The starting design was a 118-residue nanobody set against a largely helical face of its target, an ArnR1-like winged helix-turn-helix domain-containing protein from Nitrososphaerota. Every structure and binding outcome here came from a prediction model, and none was measured.

Target sequence: MPLNAAGWSNRGWLEIIEFILLMCENGARKTHVMYRCNLNSKQINQYLEFLLDSGMLEMIQERPSSKRYIYKTTDLGKKFIAHYKQLASLFTKAPPPSLT

Starting nanobody: EVQLVESGGGLVQPGGSLRLSCAASDYTLSNAINGWYRQAPGKGREFVAAIFPGDITGYADSVKGRFTISRDNSKNTVYLQMNSLRAEDTAVYYCAAFDFRSGFKSYWGQGTQVTVSS

This is the structural model for those sequences.
Amino acid sequence: MPLNAAGWSNRGWLEIIEFILLMCENGARKTHVMYRCNLNSKQINQYLEFLLDSGMLEMIQERPSSKRYIYKTTDLGKKFIAHYKQLASLFTKAPPPSLT
Amino acid sequence: EVQLVESGGGLVQPGGSLRLSCAASDYTLSNAINGWYRQAPGKGREFVAAIFPGDITGYADSVKGRFTISRDNSKNTVYLQMNSLRAEDTAVYYCAAFDFRSGFKSYWGQGTQVTVSS
Repeated sequence: MPLNAAGWSNRGWLEIIEFILLMCENGARKTHVMYRCNLNSKQINQYLEFLLDSGMLEMIQERPSSKRYIYKTTDLGKKFIAHYKQLASLFTKAPPPSLT
Repeated sequence: EVQLVESGGGLVQPGGSLRLSCAASDYTLSNAINGWYRQAPGKGREFVAAIFPGDITGYADSVKGRFTISRDNSKNTVYLQMNSLRAEDTAVYYCAAFDFRSGFKSYWGQGTQVTVSS
């Protein structure tokens, strides 16, 4: 079953972002996120890099001194979740950026 | 091409204030998440403040109550008002824009130096 079982065909990037941030609220491994999103490694890396760069996710050790790192949603990421419907409406009304 | 240009950095004494500006060309900032990030010598880059479309804002705990992010859409410019500056605020400050609409594009400025010293 694709992630769109509730009528979500052709998932939008904002929907994927919200889903990743929700999954990572209590911390999640990359492989768990990749599996749940039905994304390959290249795709999930693009999302994770963007979310890390923006400050909506952070990488932390799963336990003190653990070699394993997990992704955890920051306070900024939680603000994205809390305001998702408003943000999605505003992003979809904007014209695409100009391309050369 | 998209360019973000920071300005307003400088040398200031502890307790002082600075206002940083980030002006964009070839990109409309009001449709992106805009943020300020900083990097002190020998440290990684850290989040400072962000403003979302609809003027929803977020701050790092270390700057809450002292820094204010804002946006003037008519000037296509994002600001960071920094009050009650401390030595630990010394860093290069970078402006960024994060566009979710097409292909995970992020845009970064070249940075402006802020130095807080007695």

Residues are numbered sequentially along each chain, without an antibody scheme. From the binder's CDR3 loop, F98, F100 and F104 gathered around the target's F50. From CDR2, F52 lay against target residues L76, F80 and L87, while I33 of CDR1 met the target's M56. The framework joined in, with Y37 hydrogen bonding to the backbone of target S54 and R45 forming a salt bridge with target D53. Each variant was made from the best design so far, the parent, and compared with it.

The first swap, F104R, replaced a binder ring that rested on the target's W13, Y47 and F50. With it, the nanobody was predicted to bind worse, and the parent stayed. The model could not place the variant reliably, but a charged arginine was probably a poor match for this aromatic patch.

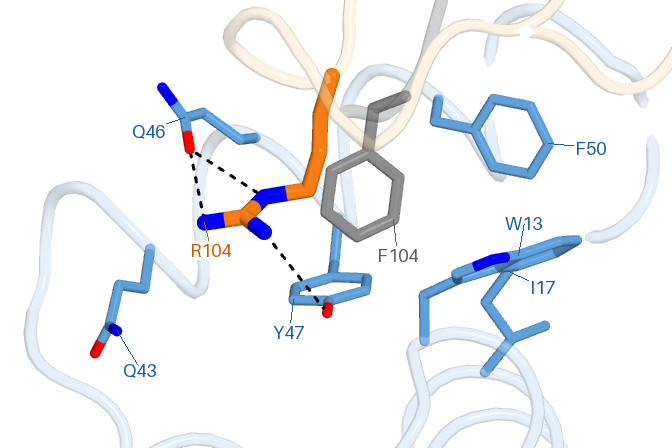
F104R, with the old side chain in gray, the new one in orange, and target residues including W13, Y47 and F50 in blue. Dashes in these pictures mark polar contacts in a single prediction; the description keeps to bonds found in a majority of the models.

F104G took the same ring away from target W13, Y47 and F50 and left no side chain at all. Given this swap, the model expected improved binding, and the variant became the parent. Glycine only grazed W13, so the contacts did not explain the gain. Perhaps the bulky ring had been an awkward fit, and the loop settled more easily without it.

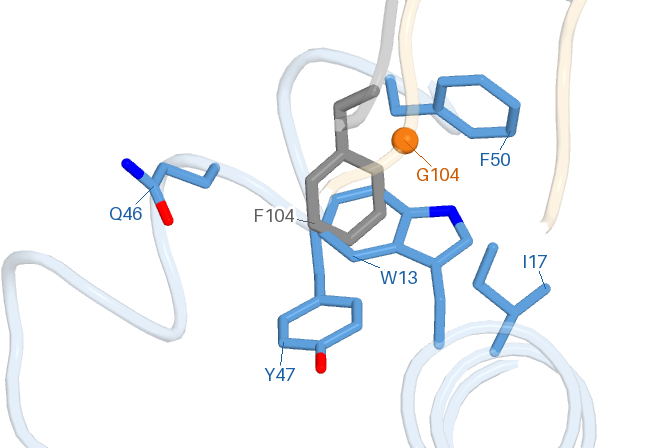
F104G beside target residues W13, Y47 and F50.

R101W put tryptophan at a CDR3 position where arginine had no lasting contact with the target. The prediction was that the target would find this binder an essentially unchanged partner, and the swap was not kept. The tryptophan reached target N10, F91 and the stretch from A94 to P97. That proline-rich tail may be too mobile to reward the extra contact.

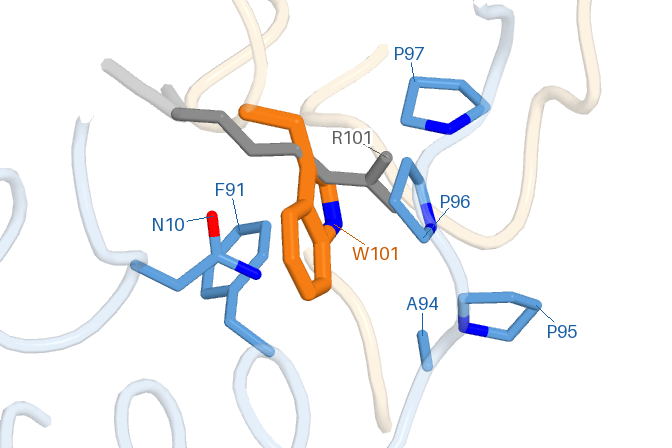
R101W with target N10, F91 and A94 to P97, the old binder overlaid on the new pose.

F98Y added a hydroxyl to the binder ring lying across target F50, D53 and S54. The computed effect was strongly unfavorable for binding. No dependable arrangement of the complex emerged, though one reading is that the ring's tip had no room for an added polar group.

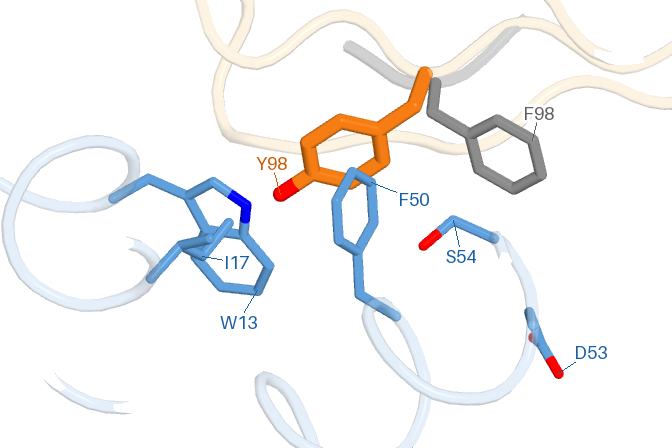
F98Y overlaid on the parent's pose, near target F50, D53 and S54.

F98D exchanged that ring, with its contacts to target F50, D53 and S54, for a short acidic side chain. In sum, it was a large predicted setback, and the binder's position was left uncertain. Aspartate would give up the ring's packing surface and bring a negative charge close to the target's D53, either of which could hurt.

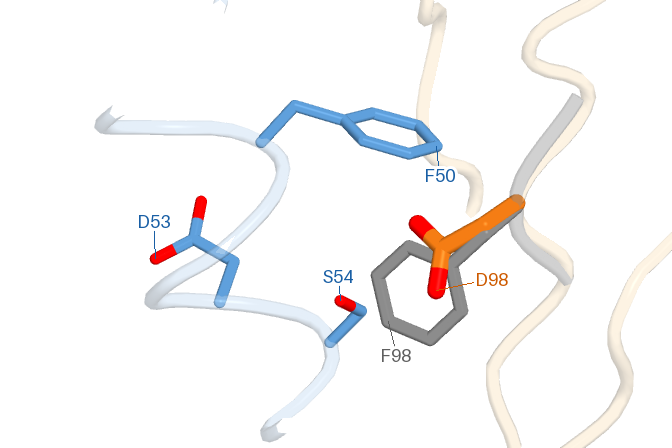
F98D overlaid on the parent's pose, with target F50, D53 and S54.

In CDR2, P53H replaced a proline that had no consistent target contact in this parent. Against the parent, the variant lost heavily on predicted affinity, and it gave no trustworthy contacts to inspect. A polar ring may have been ill suited to the surface near target H83 and L87.

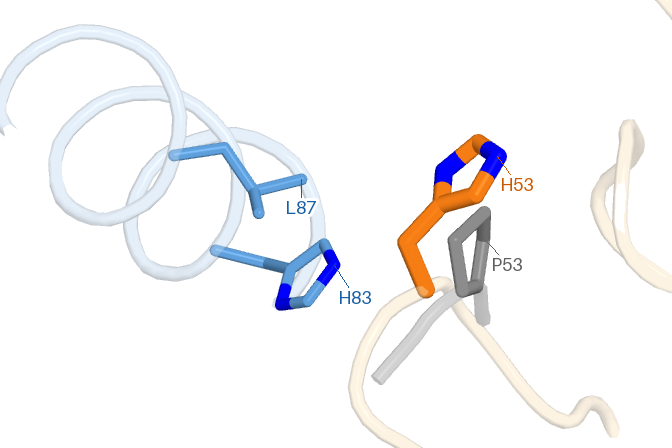
P53H overlaid on the parent's pose, beside target H83 and L87.

P53Q+G103Y changed the same proline along with a CDR3 glycine that brushed the target's W13. With both swaps made, the binder was predicted to bind far worse, and the model found no convincing placement. Polar glutamine might have suited the site poorly, or tyrosine might have strained CDR3, but the two effects could not be separated.

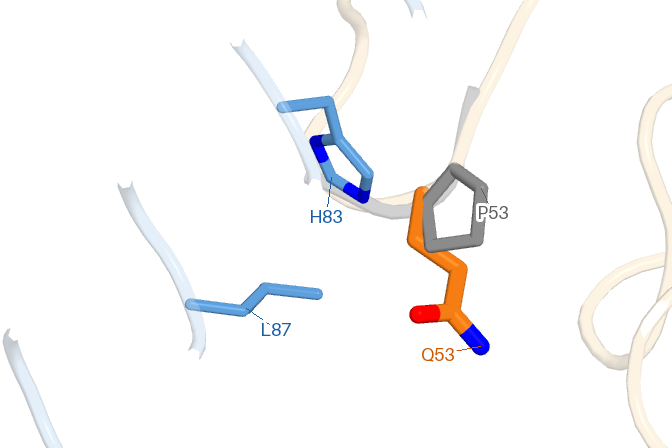
The P53Q swap of the pair, with target H83 and L87.

K105H altered a CDR3 lysine that only skimmed the target's F50. Given histidine there, the model expected sharply diminished binding and could not settle on a complex. So faint a contact did not account for the loss; the lysine's charge or its influence on the loop may have mattered.

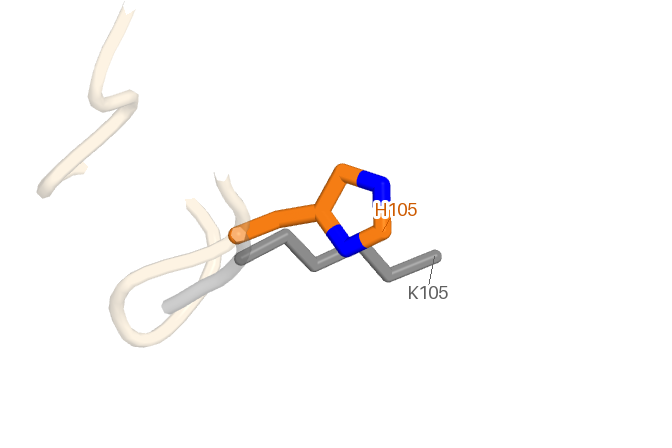
K105H, with no target residue close enough to be drawn.

F52M put a flexible methionine in place of the CDR2 ring nestled against target L76, K79 and F80. The target was predicted to find this a much looser partner, with no clear binding geometry. Methionine is also hydrophobic, which suggests that the site depended on the ring's flat, rigid shape.

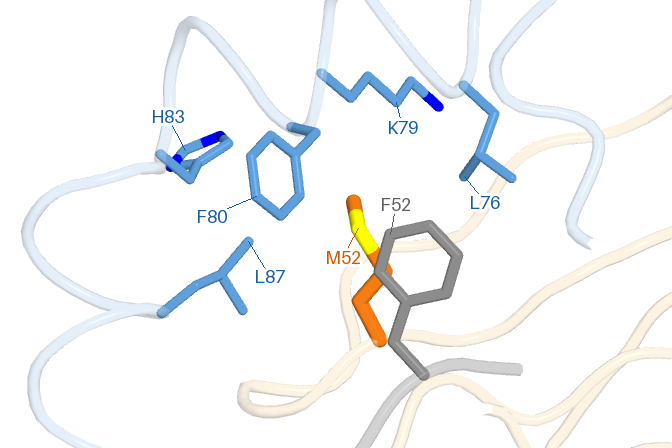
F52M among target residues L76, K79, F80, H83 and L87.

S102V replaced a CDR3 serine that kept no regular contact with the target. The modelled effect on binding was severely unfavorable, and the variant could not be placed with confidence. Contacts offered no explanation, although a branched valine might have disfavored the turn that this loop needed.

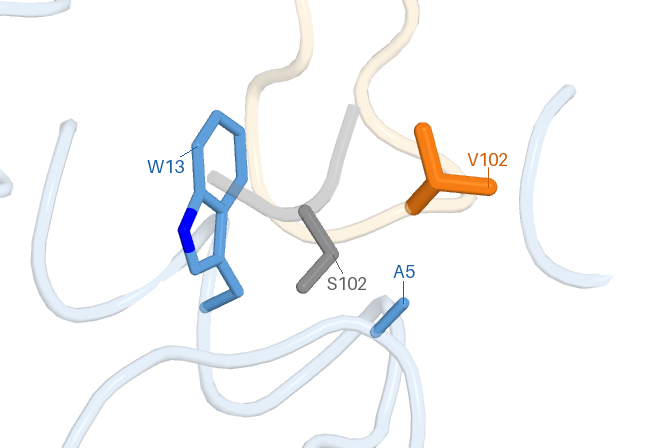
S102V with target residues A5 and W13.

F98L returned to the binder ring on target F50, D53 and S54, this time substituting leucine. The computed verdict was a major setback, again without a reliable structure. Hydrophobicity alone was apparently insufficient, perhaps because leucine could not reproduce the ring's broad face.

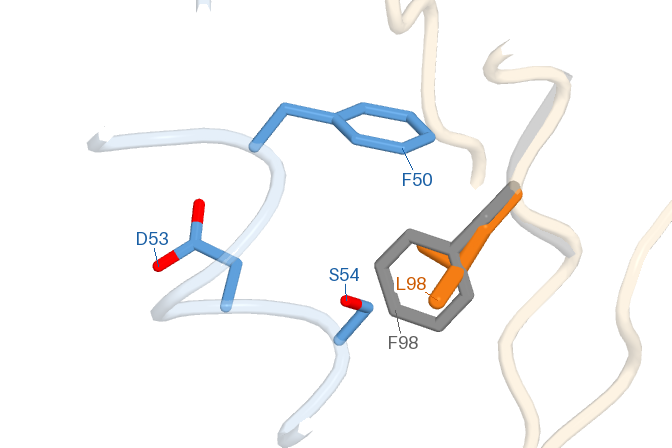
F98L overlaid on the parent's pose, next to target F50, D53 and S54.

G104L restored a side chain where the binder's glycine made only glancing contact with target W13. This variant won on predicted affinity and became the parent. Leucine lay against W13, Y47 and F50, the same target residues the original phenylalanine had touched. It plausibly recovered the hydrophobic packing with a smaller shape that fitted more comfortably.

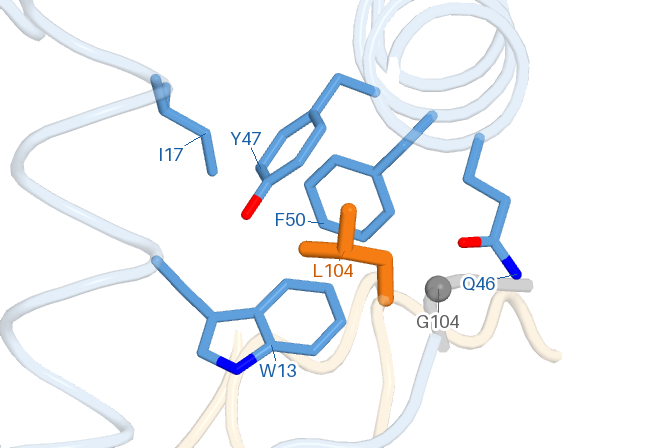
G104L beside target residues W13, Y47 and F50.

F98W enlarged the binder ring that still sat on target F50, D53 and S54. With tryptophan there, the nanobody was expected to bind far worse. The model produced no credible pose, and the double ring was probably too large for a space that accommodated phenylalanine.

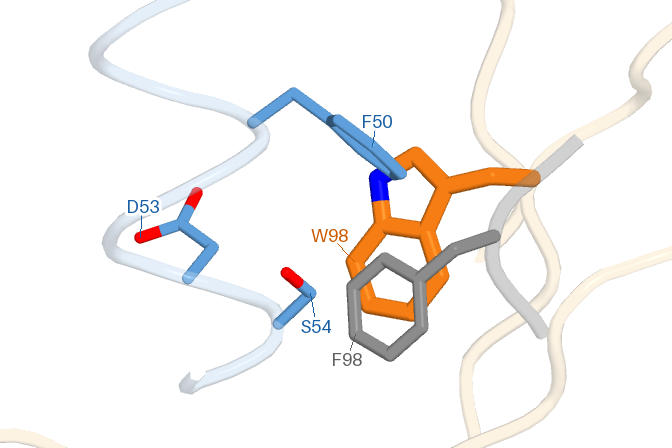
F98W with target residues F50, D53 and S54.

G58S added a small polar side chain to a CDR2 glycine that lightly touched target L76 and K79. Given this swap, the model expected diminished binding, so glycine stayed. Serine did press against K79, but that contact may have come at the price of crowding or a less comfortable backbone.

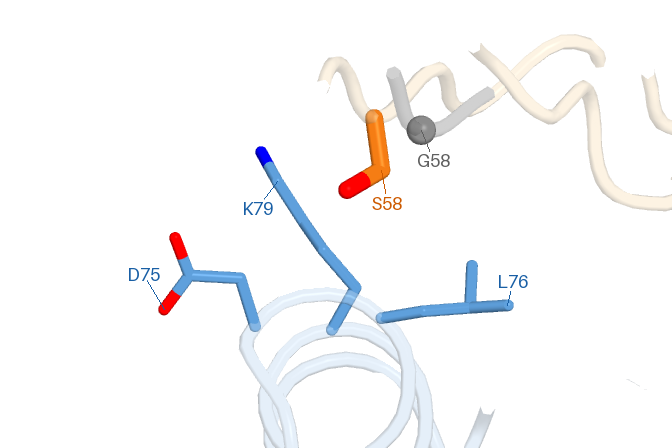
G58S near target residues D75, L76 and K79.

K105I made the binder's lysine at the fringe of target F50 a branched hydrophobic residue. In the prediction, the target found it a far looser partner. Isoleucine made no more than a passing contact with F50, and the binder shifted on the target. Together with the histidine result, this hinted that lysine helped indirectly, through charge or loop shape.

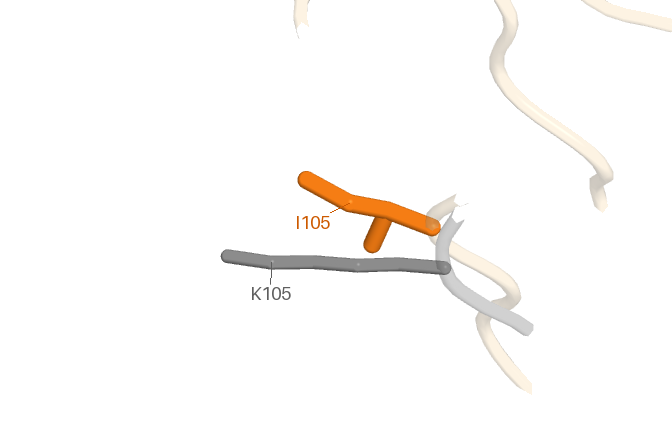
K105I, with no target residue near enough to appear.

L104Y brought an aromatic ring back where the binder's leucine met target W13, Y47 and F50. The predicted effect was highly unfavorable for binding. Tyrosine instead lay against target E49 and F50 and hydrogen bonded to D53, and the pose moved. Binder F100 gained target Y47 but lost L14, while binder I33 and F52 lost target M56 and K79, respectively. A large ring seemed once more to fit poorly here, and a new hydrogen bond did not make up for the disruption.

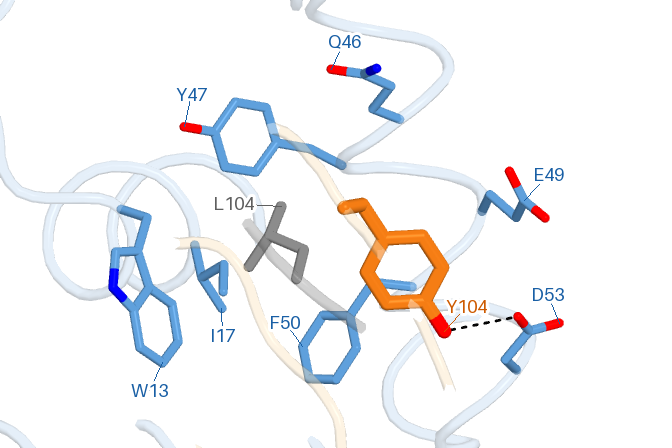
L104Y with target residues W13, Y47, E49, F50 and D53.

P53L+S106K changed two binder loops at once. In this parent the proline rested on target L87 and F91, while the serine scarcely reached target F50 and D53. The pair amounted to a predicted improvement, and both swaps were carried forward. Leucine settled along target H83, Q86 and L87, and lysine formed salt bridges with target E49 and D53 while leaning on F50 and D53. Elsewhere, binder F47 picked up target G55, and binder I56 picked up target K79. Hydrophobic packing and charge pairing were both plausible contributors, but neither swap was tried alone.

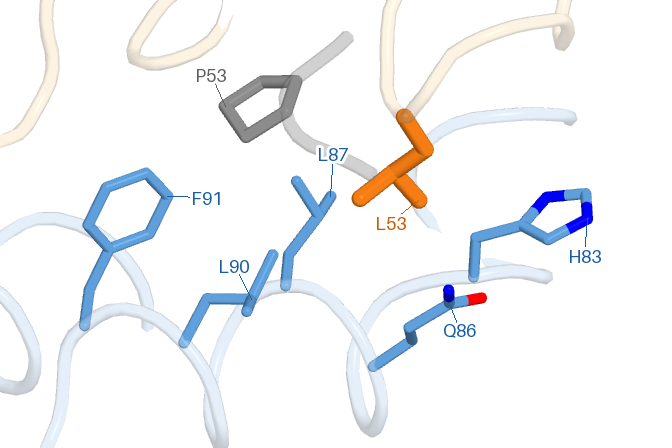
The P53L swap of the pair, with target H83, Q86, L87 and F91.

I33L moved the branch point of a CDR1 side chain that touched target M56 and F80. Against the parent, this variant won on modelled affinity and was kept. Leucine held on to M56 and met L76 in place of F80. Binder N31 gained target F91, while binder F52 lost target L76 and binder K106 lost target F50. Since leucine and isoleucine are the same size, the benefit probably came from shape and small adjustments among their neighbors.

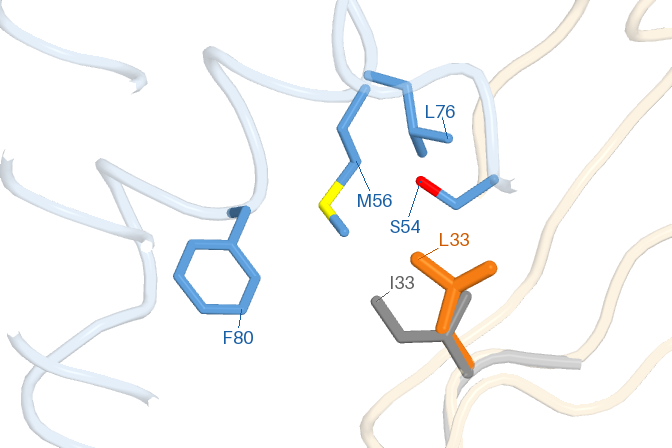
I33L among target residues S54, M56, L76 and F80.

The best design overall was therefore I33L+P53L+F104L+S106K, with position 104 reaching leucine by way of glycine. It was predicted to bind far better than the start, and the model was confident in its interface.

Final nanobody: EVQLVESGGGLVQPGGSLRLSCAASDYTLSNALNGWYRQAPGKGREFVAAIFLGDITGYADSVKGRFTISRDNSKNTVYLQMNSLRAEDTAVYYCAAFDFRSGLKKYWGQGTQVTVSS

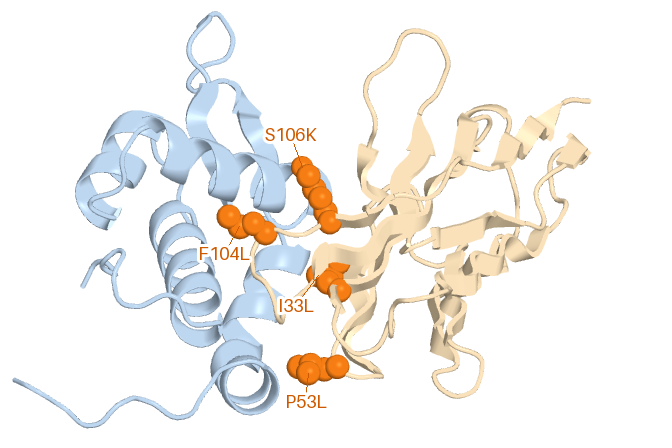
The whole final complex, with the target in pale blue, the binder in pale orange and the side chains that differ from the start as orange spheres.

The predictions favor a binder that covers two hydrophobic areas of this target with closely fitted side chains. Around target Y47 and F50, they favor phenylalanine at binder position 98, where tyrosine, tryptophan, leucine and aspartate all fared far worse, and a medium-sized aliphatic leucine at 104. Along the target helix from L76 to F91, they favor the ring of binder F52, with leucine at 33 spanning target M56 and L76. Binder F100 also packed against this helix, and Y37 and T57 supplied hydrogen bonds, though none of those three was varied. Leucine at binder 53 and lysine at 106 were favored as a pair, the first lying along the helix and the second meeting the target's acidic E49 and D53.

The same predictions argue against arginine or an aromatic ring at binder position 104, histidine at 53 and methionine at 52. They also favor keeping binder G58, S102 and K105, which had little or no contact with the target yet tolerated none of the swaps tried. On this surface, a suitable shape appeared to count for more than simply touching more of the target.